Mutating a nanobody against a Niabella outer membrane beta-barrel

How should a nanobody meet a surface where greasy and charged side chains lie close together? The target, an outer membrane beta-barrel protein from Niabella, presents strands and loops that mix leucines and aromatic rings with aspartates, lysine and arginine. Covering nonpolar surface is generally favorable, but taking water away from a charge is costly unless the binder supplies a partner.

The target sequence is: MKTKLLTVALLTCTYFYSNAQVEKGSTLLGGQLGFTTQGDTSSKNNTNGQINIRAGKAYKDNMVFGISLGYAGAKNEMNPDVNDQKNTSYTAGIFNRCYKELGHDFYFFGEAGLGYSYGKTTWTDNLPSSQKKRSLTSSSVGLGVTPGIAYRVLDHLHMELLIPSLLAVNYSSNKLKSEGTESYKNHTFSFNTAFNRNPLESLGVGFSLIF

The starting nanobody is: DVQLVESGGGLVQAGGSLRVSCAASGRTFSDYLMGWFRQAPGKEREFVAAISSNGINTYYADSVKGRFTISRDSAKNTVYLQMNSLKPEDTAVYYCAAGGPGYEPFYGVPDLYYYWGQGTQVTVSS

The predicted pose of the binder on its target:
Amino acid sequence: MKTKLLTVALLTCTYFYSNAQVEKGSTLLGGQLGFTTQGDTSSKNNTNGQINIRAGKAYKDNMVFGISLGYAGAKNEMNPDVNDQKNTSYTAGIFNRCYKELGHDFYFFGEAGLGYSYGKTTWTDNLPSSQKKRSLTSSSVGLGVTPGIAYRVLDHLHMELLIPSLLAVNYSSNKLKSEGTESYKNHTFSFNTAFNRNPLESLGVGFSLIF
Amino acid sequence: DVQLVESGGGLVQAGGSLRVSCAASGRTFSDYLMGWFRQAPGKEREFVAAISSNGINTYYADSVKGRFTISRDSAKNTVYLQMNSLKPEDTAVYYCAAGGPGYEPFYGVPDLYYYWGQGTQVTVSS
């Protein structure tokens, strides 16, 4: 099953290949940032941020394979049932990215990634019945797809706009600790998509040095 | 304040179908994991089904897989449990519950749900 999913991701990238702009043998060094904040008429906000760096090699024209590292953090202040809700996550993985020229130095790209993530969410209940501190840790293996658009601003520099993990599946090992009670552990399978939310809230900005 | 109200319970013959609903009021539950639990007389409350806040991920107890379907309608702030091929052992009070942040991996643990409805009786006759 996992082998078939990786094969499908690789074939998908190949299927979109049409015009060479990233030559075989090129080195890609890149990064991306994403940041969102939401609020209402109160002073409460949800804030999300992420950074990803990557390095890779073009093994065919317009097809790059490499490694990536990521960090994400979030704070949620808009849920009245909790205080101090925070999330932190770290990701390391491999990726395959393919490019298609759109004209006028614009490129569409699709990126498939397979990675390991470690995440931790902490909060304190804010209920009449509970003020417990709680911690969820998760270790997961995931497969995700990231579409984007690149613009070549300089000979070796692309600026990028992308939707990180527009579609993703994960298998996770989870541990929940609650103040004064036993730990809970389990394994879960999940599917996530940015289509269920405003896609503009999921936008990331990045760059790639290709030389 | 937040209230969860179940409805749609009743008496049905074995092999029949029934749909129970859970209406939430006091706030929008778009950010909550929603679950259904049941409790038969003399037994502990047991997990039946859960649905993620975005509606994509659904979870079922083994005893109900393939027979029950959970769904949600965010516009109506309502969660549904469609129960098909009902058996006498499905007889119970069915409770709707809303879970706190980060609890989706632990959807079957009742202690982790913040809000509960009053329950609706489902009786399956043989």
């Amino acid at each position: 099953m996992k082998t078939k999913l990786l094969t499908v991701a690789l074939l998908t990238c190949t299927y979109f290949y049409s015009n060479a702009q990233v030559e075989k043998g090129s080195t890609l060094l890149g990064g991306q940032l994403g940041f969102t904040t939401q609020g209402d008429t109160s002073s409460k906000n949800n804030t999300n941020g992420q950074i990803n760096i990557r390095a890779g090699k073009a093994y065919k024209d317009n097809m790059v394979f490499g490694i990536s590292l990521g960090y994400a953090g979030a704070k949620n202040e808009m849920n009245p049932d909790v205080n101090d809700q925070k999330n932190t996550s770290y990701t390391a993985g491999i990726f395959n990215r393919c490019y298609k020229e759109l004209g006028h130095d614009f490129y569409f790209f699709g990126e498939a990634g397979l990675g390991y993530s470690y995440g931790k969410t902490t909060w304190t209940d804010n209920l009449p019945s509970s003020q417990k501190k709680r911690s969820l840790t998760s270790s997961s293996v995931g497969l995700g797809v990231t579409p984007g658009i690149a613009y070549r601003v300089l000979d070796h520099l692309h600026m990028e706009l992308l939707i990180p993990s527009l579609l993703a599946v994960n298998y996770s090992s989870n541990k929940l600790k609650s103040e004064g009670t036993e730990s809970y552990k389990n394994h879960t399978f999940s599917f996530n998509t940015a289509f269920n939310r405003n896609p503009l809230e999921s936008l990331g900005v990045g760059f790639s040095l290709i030389f | 304040d937040v209230q969860l109200v179940e409805s749609g319970g009743g008496l049905v013959q074995a092999g029949g179908s029934l749909r129970v609903s859970c209406a939430a009021s006091g706030r929008t539950f778009s950010d909550y994991l929603m679950g259904w639990f049941r409790q038969a007389p003399g037994k502990e409350r047991e997990f039946v089904a859960a649905i993620s806040s975005n509606g994509i991920n659904t979870y079922y107890a083994d005893s109900v897989k393939g027979r029950f379907t959970i769904s949600r309608d965010s516009a109506k702030n309502t969660v549904y449990l469609q129960m098909n091929s009902l058996k006498p052992e499905d007889t119970a009070v069915y409770y709707c519950a809303a879970g706190g942040p980060g609890y989706e991996p632990f959807y079957g643990v009742p202690d982790l749900y913040y809000y509960w409805g009053q329950g609706t009786q489902v009786t399956v006759s043989s």

All structures and rankings here are computed predictions, with no measured affinities behind them. Residues are numbered sequentially along each chain, not by an antibody scheme. Each design is compared with its parent, the best design so far.

The first design is F106->I + Y114->I, both in CDR3. F106 lies across a target patch that includes L136, N174, L176, Y184 and N186, while Y114 hydrogen-bonds to target W123 and D125 and rests against the nearby loops. The design ranks level with its parent, which stays. I106 touches L136, L176 and Y184, and I114 touches target D81 and L127 without the hydrogen bonds. The two mutations could be individually harmless or could offset each other.

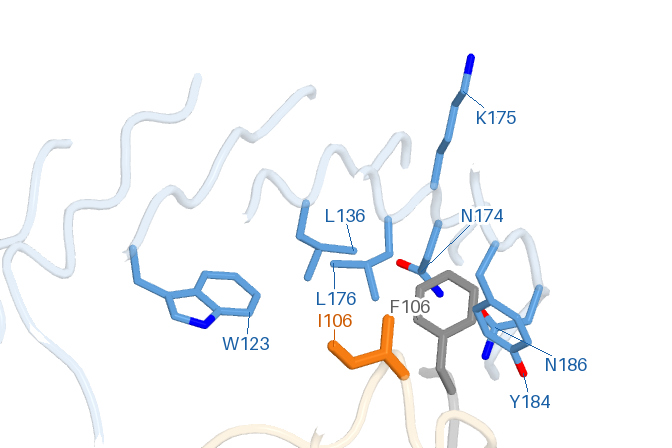
F106->I is shown near target L136, L176 and Y184, with the old side chain gray, the new one orange and target residues blue. Throughout, dashed lines are the polar contacts of just the one model drawn; the description keeps to bonds found in a majority of the models.

R27->N changes a CDR1 arginine that leans on target P80 and forms a salt bridge with D81. This design ranks lower. N27 makes no lasting contact, probably because a short, neutral amide has neither the reach nor the charge to engage this acidic loop.

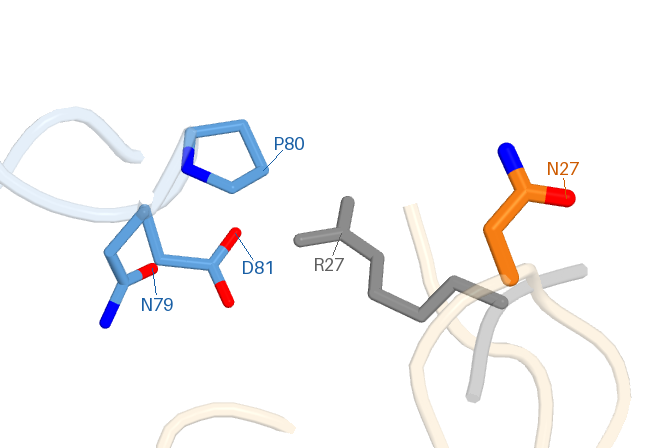
R27->N is shown beside target N79, P80 and D81.

Y115->E replaces a CDR3 tyrosine that sits against target D81 and hydrogen-bonds to it. The result ranks below the parent. E115 cannot be placed reliably in the model, so repulsion between the two carboxylates is only a plausible explanation.

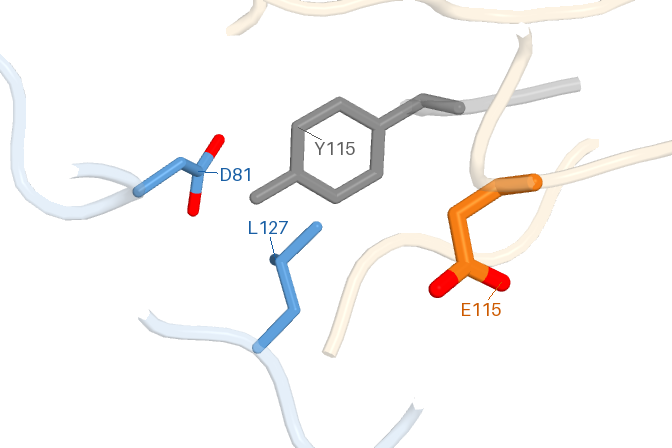
Y115->E is shown with target D81 and L127.

R27->P puts a proline in place of the arginine that contacts target P80 and D81. It ranks lower, and P27 has no stable hold on the target. Proline may also constrain the backbone, but the lost salt bridge would account for both substitutions here.

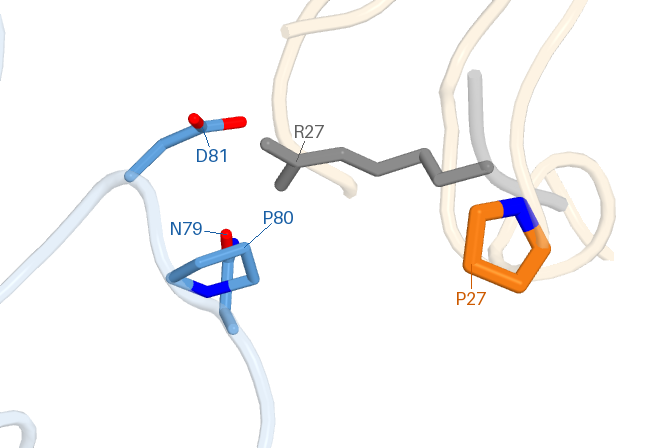
R27->P is shown at the target loop containing N79, P80 and D81.

T28->S + G102->N pairs a CDR1 position that has no consistent target contact with a CDR3 glycine that only grazes target W123 and L136. The design ranks higher and becomes the parent. S28 remains unengaged, whereas N102 hydrogen-bonds to target Q85 and lies against W123. Binder L112 also picks up target Y184. The new amide is the likelier contributor, though neither mutation is tested alone.

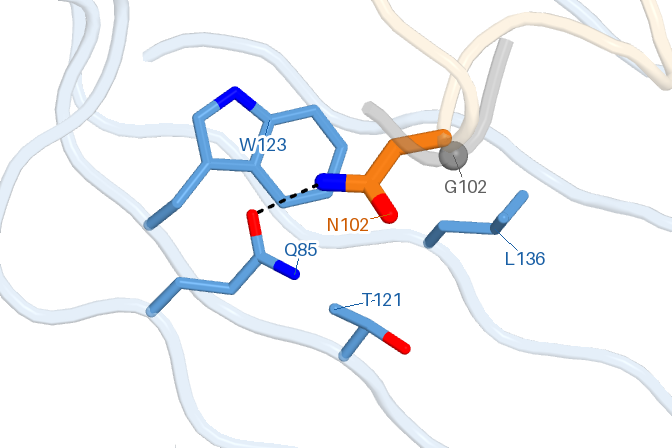
G102->N is shown among target Q85, T121, W123 and L136.

Y32->D + Y115->F changes tyrosines in CDR1 and CDR3 that both hydrogen-bond to target D81. The pair ranks lower. D32 brings a negative charge close to D81, and F115 keeps contact with target D81 and L127 but has no hydroxyl to donate. Repulsion, lost hydrogen bonds or both may outweigh the contacts that binder Y114 gains.

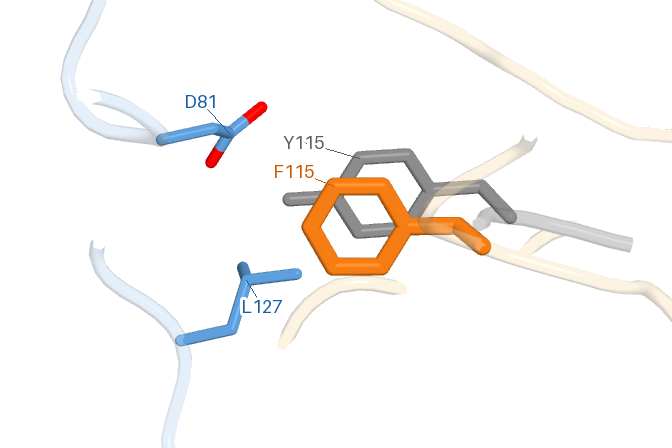
Y115->F is shown next to target D81 and L127.

Y103->M replaces a CDR3 tyrosine that hydrogen-bonds to target W123, D125 and R134 and touches L176. This design ranks higher and is carried forward. M103 itself has no persistent target contact, but binder P101 now meets target V82 and W123, and binder D111 forms a salt bridge with target K132. Binder F106 and L112 give up some packing. Removing the ring may let the rest of CDR3 settle more favorably, so a residue with many contacts can still be worth changing.

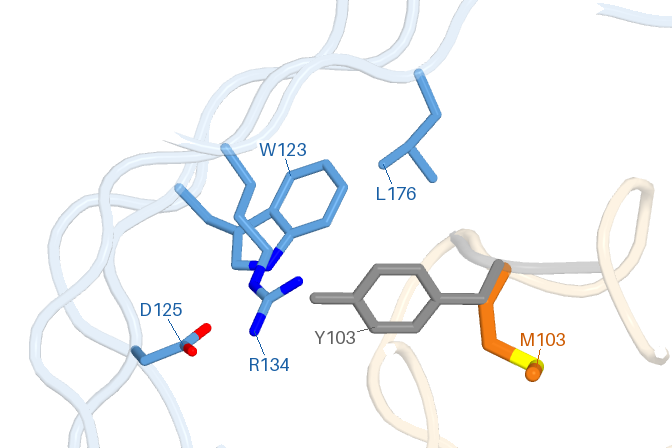
Y103->M is shown with target W123, D125, R134 and L176.

V109->T alters a CDR3 valine resting on target Y184. The ranking is essentially unchanged, and the parent keeps valine. T109 touches the same ring, presumably because threonine has nearly the same shape.

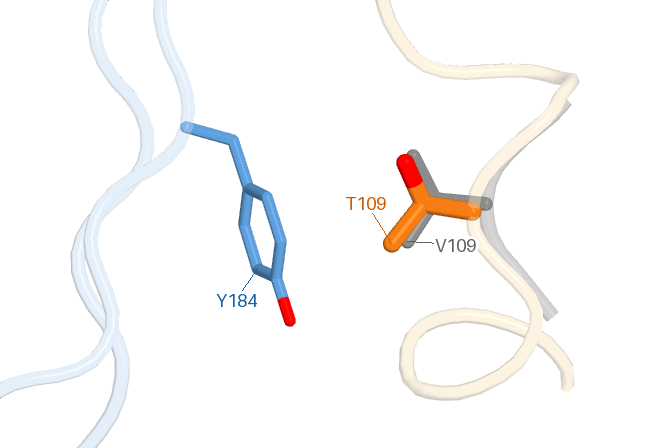
V109->T is shown beside target Y184.

Y32->M exchanges the CDR1 tyrosine that contacts and hydrogen-bonds to target D81. The design ranks about even with the parent and is not adopted. M32 only brushes D81, which suggests that this hydrogen bond is dispensable. The earlier Y32->D + Y115->F result then more likely reflects the added charge or the change at 115.

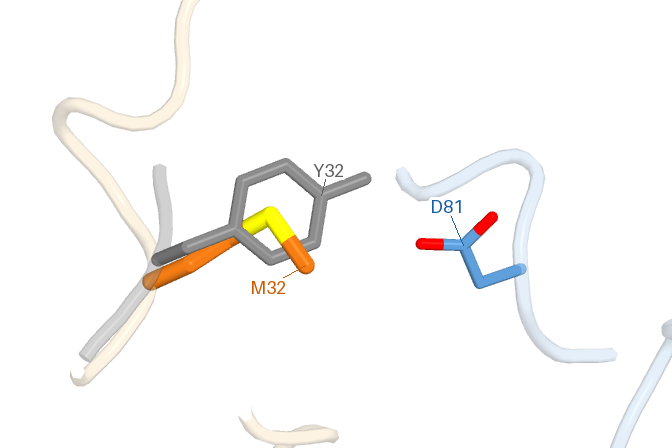
Y32->M is shown near target D81.

Y114->L changes the CDR3 tyrosine that hydrogen-bonds to target W123 and D125 and lies against D81 and L127. With leucine, the design ranks lower. L114 retains only L127, and binder D111 loses its salt bridges to target K132 and R134. The tyrosine appears to hold this part of CDR3 in position as well as making its own bonds.

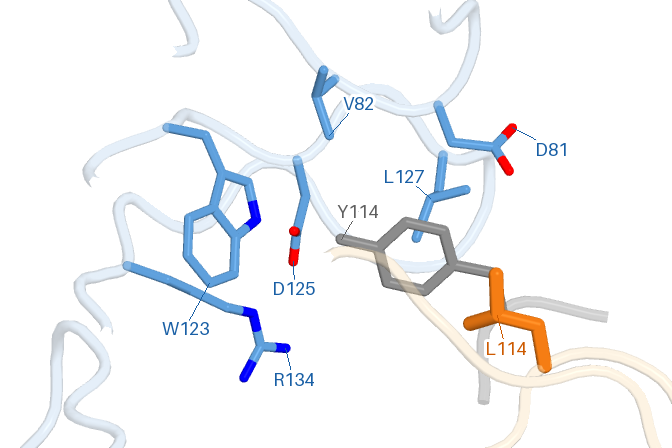
Y114->L is shown among target D81, W123, D125 and L127.

P110->A replaces a CDR3 proline that makes no sustained contact with the target. The ranking hardly moves, so proline stays. A110 is equally uninvolved, and the loop does not seem to need proline's rigidity here.

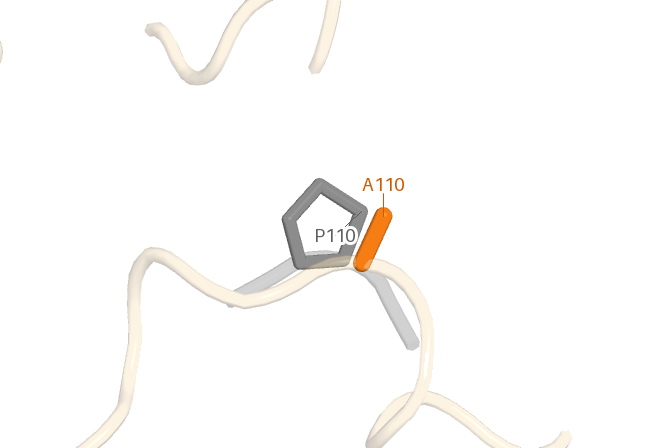
P110->A is shown with no target residue near enough to draw.

F106->L swaps the CDR3 ring that spans target N174 to L176 and Y184 to N186. This one ranks lower than its parent. L106 contacts target L136, L176 and Y184. Elsewhere, CDR2 gains contacts with target S190 and F191, while binder Y32, P101 and Y115 each lose some packing. Leucine may fit the patch less well, but the contacts alone do not settle why.

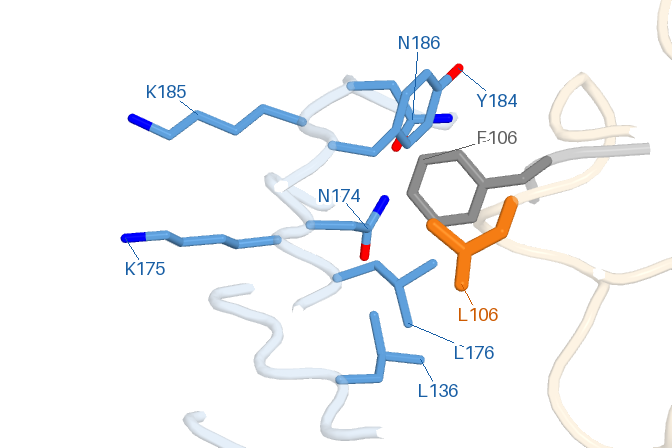
F106->L is shown against target L136, N174, L176, Y184 and N186.

P105->L + Y114->I changes two CDR3 residues. P105 touches target N174 and makes a backbone hydrogen bond to N186, while Y114 bonds to target W123 and D125. Together the mutations rank lower. L105 keeps the proline's contacts and adds target L136, but I114 touches only target L127. The binder also loses the D111 salt bridges and the hydrogen bond from Y115 to target D81. The resemblance to Y114->L points toward position 114, although L105 is not isolated and I114 is tolerated in the first design, with a different parent and companion mutation.

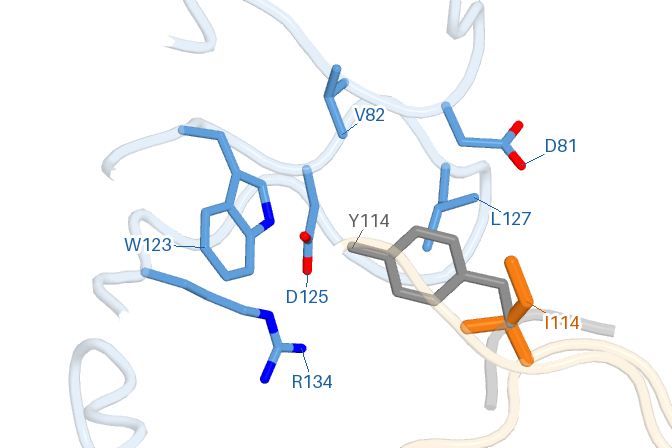
Y114->I is shown with target D81, W123, D125 and L127.

L112->R places a positive charge where a CDR3 leucine meets target L176. The design ranks lower. R112 reaches target L176 and Y184, but it sits near target R134, and binder D111 loses its salt bridges. Repulsion at an already basic patch is the likely cause.

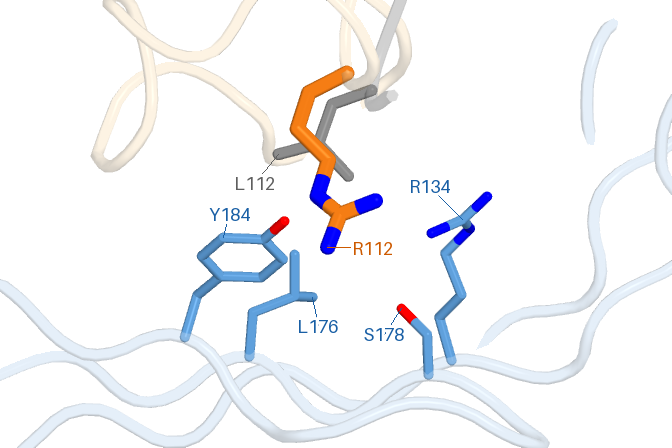
L112->R is shown near target R134, L176 and Y184.

P101->G removes the CDR3 proline ring that rests on target V82 and W123. The glycine version ranks below the parent. G101 makes no dependable contact, and the D111 salt bridges and the bond from Y114 to target W123 disappear, although CDR2 gains contacts. Proline probably supplies both packing and a stiff backbone that organizes the loop.

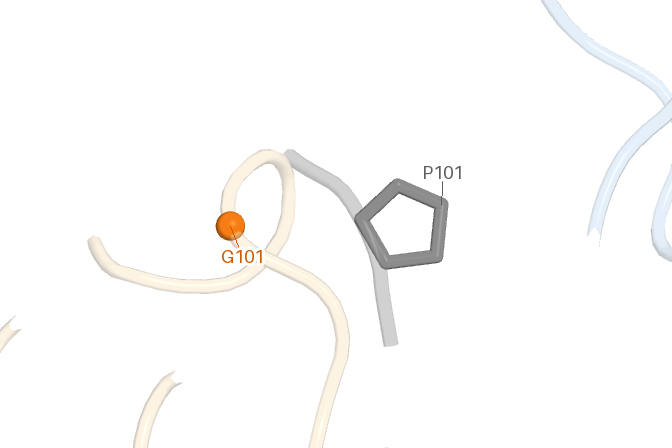
P101->G is shown with the old binder laid onto the new pose and no target residue close enough to draw.

F106->V puts a small branched side chain in place of the ring covering target N174 to L176 and Y184 to N186. It ranks higher and becomes the parent. V106 sits on target L136, L176 and Y184, while binder I56 and N57 engage target F191 and S190. These gains, and the packing lost elsewhere, match those of the lower-ranking F106->L, so contacts do not explain the difference. Valine branches at its beta carbon, as does the isoleucine tolerated in the first design, and that shape may suit the loop better than leucine's.

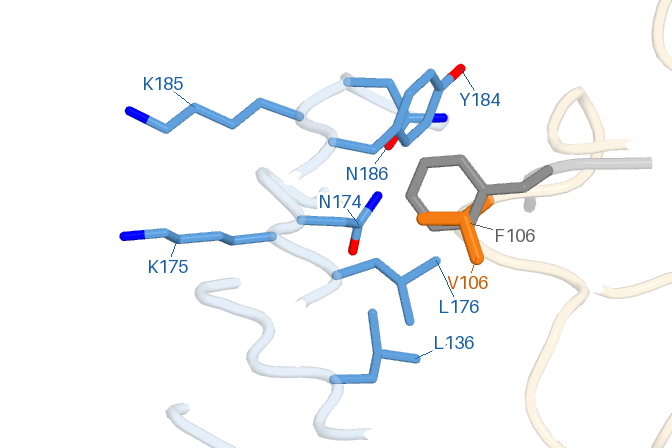
F106->V is shown among target L136, N174, L176, Y184 and N186.

The best design overall carries T28->S + G102->N + Y103->M + F106->V. It ranks far higher than the starting nanobody, and its interface is predicted with confidence.

Its sequence is: DVQLVESGGGLVQAGGSLRVSCAASGRSFSDYLMGWFRQAPGKEREFVAAISSNGINTYYADSVKGRFTISRDSAKNTVYLQMNSLKPEDTAVYYCAAGGPNMEPVYGVPDLYYYWGQGTQVTVSS

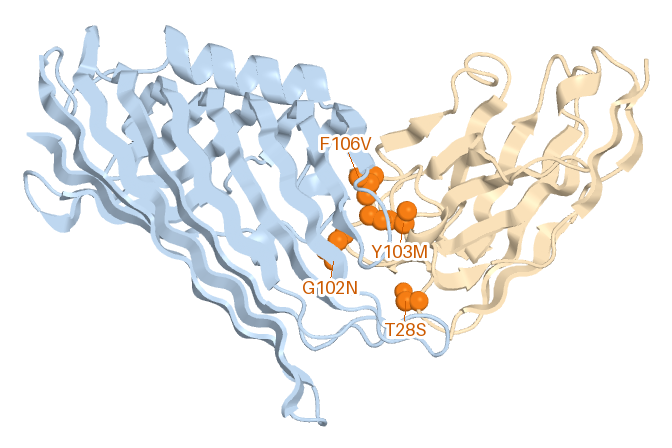
The whole final complex is shown with the target pale blue, the binder pale orange and the side chains that differ from the start as orange spheres.

Against this target, the predictions favor a binder that answers each charged patch with a complementary group. Around target D81, they favor arginine at binder position 27 and tyrosine at 115, while 32 accepts methionine. Around target W123, they favor proline at 101, tyrosine at 114 and probably asparagine at 102, which reaches target Q85. Methionine is preferred to tyrosine at 103, apparently for its effect on the rest of CDR3. Facing target K132 and R134, the favored arrangement is an acidic D111 beside a nonpolar L112.

On the hydrophobic patch of target L136, L176 and Y184, the predictions prefer valine at binder position 106 to phenylalanine or leucine, while 109 and 110 tolerate small changes. Binder I56 and N57 add modelled contacts at target F191, though neither is tested by mutation. The predictions disfavor designs that bring acidic residues toward target D81, place arginine beside target R134, or give up P101 or Y114 once the D111 salt bridges are in place.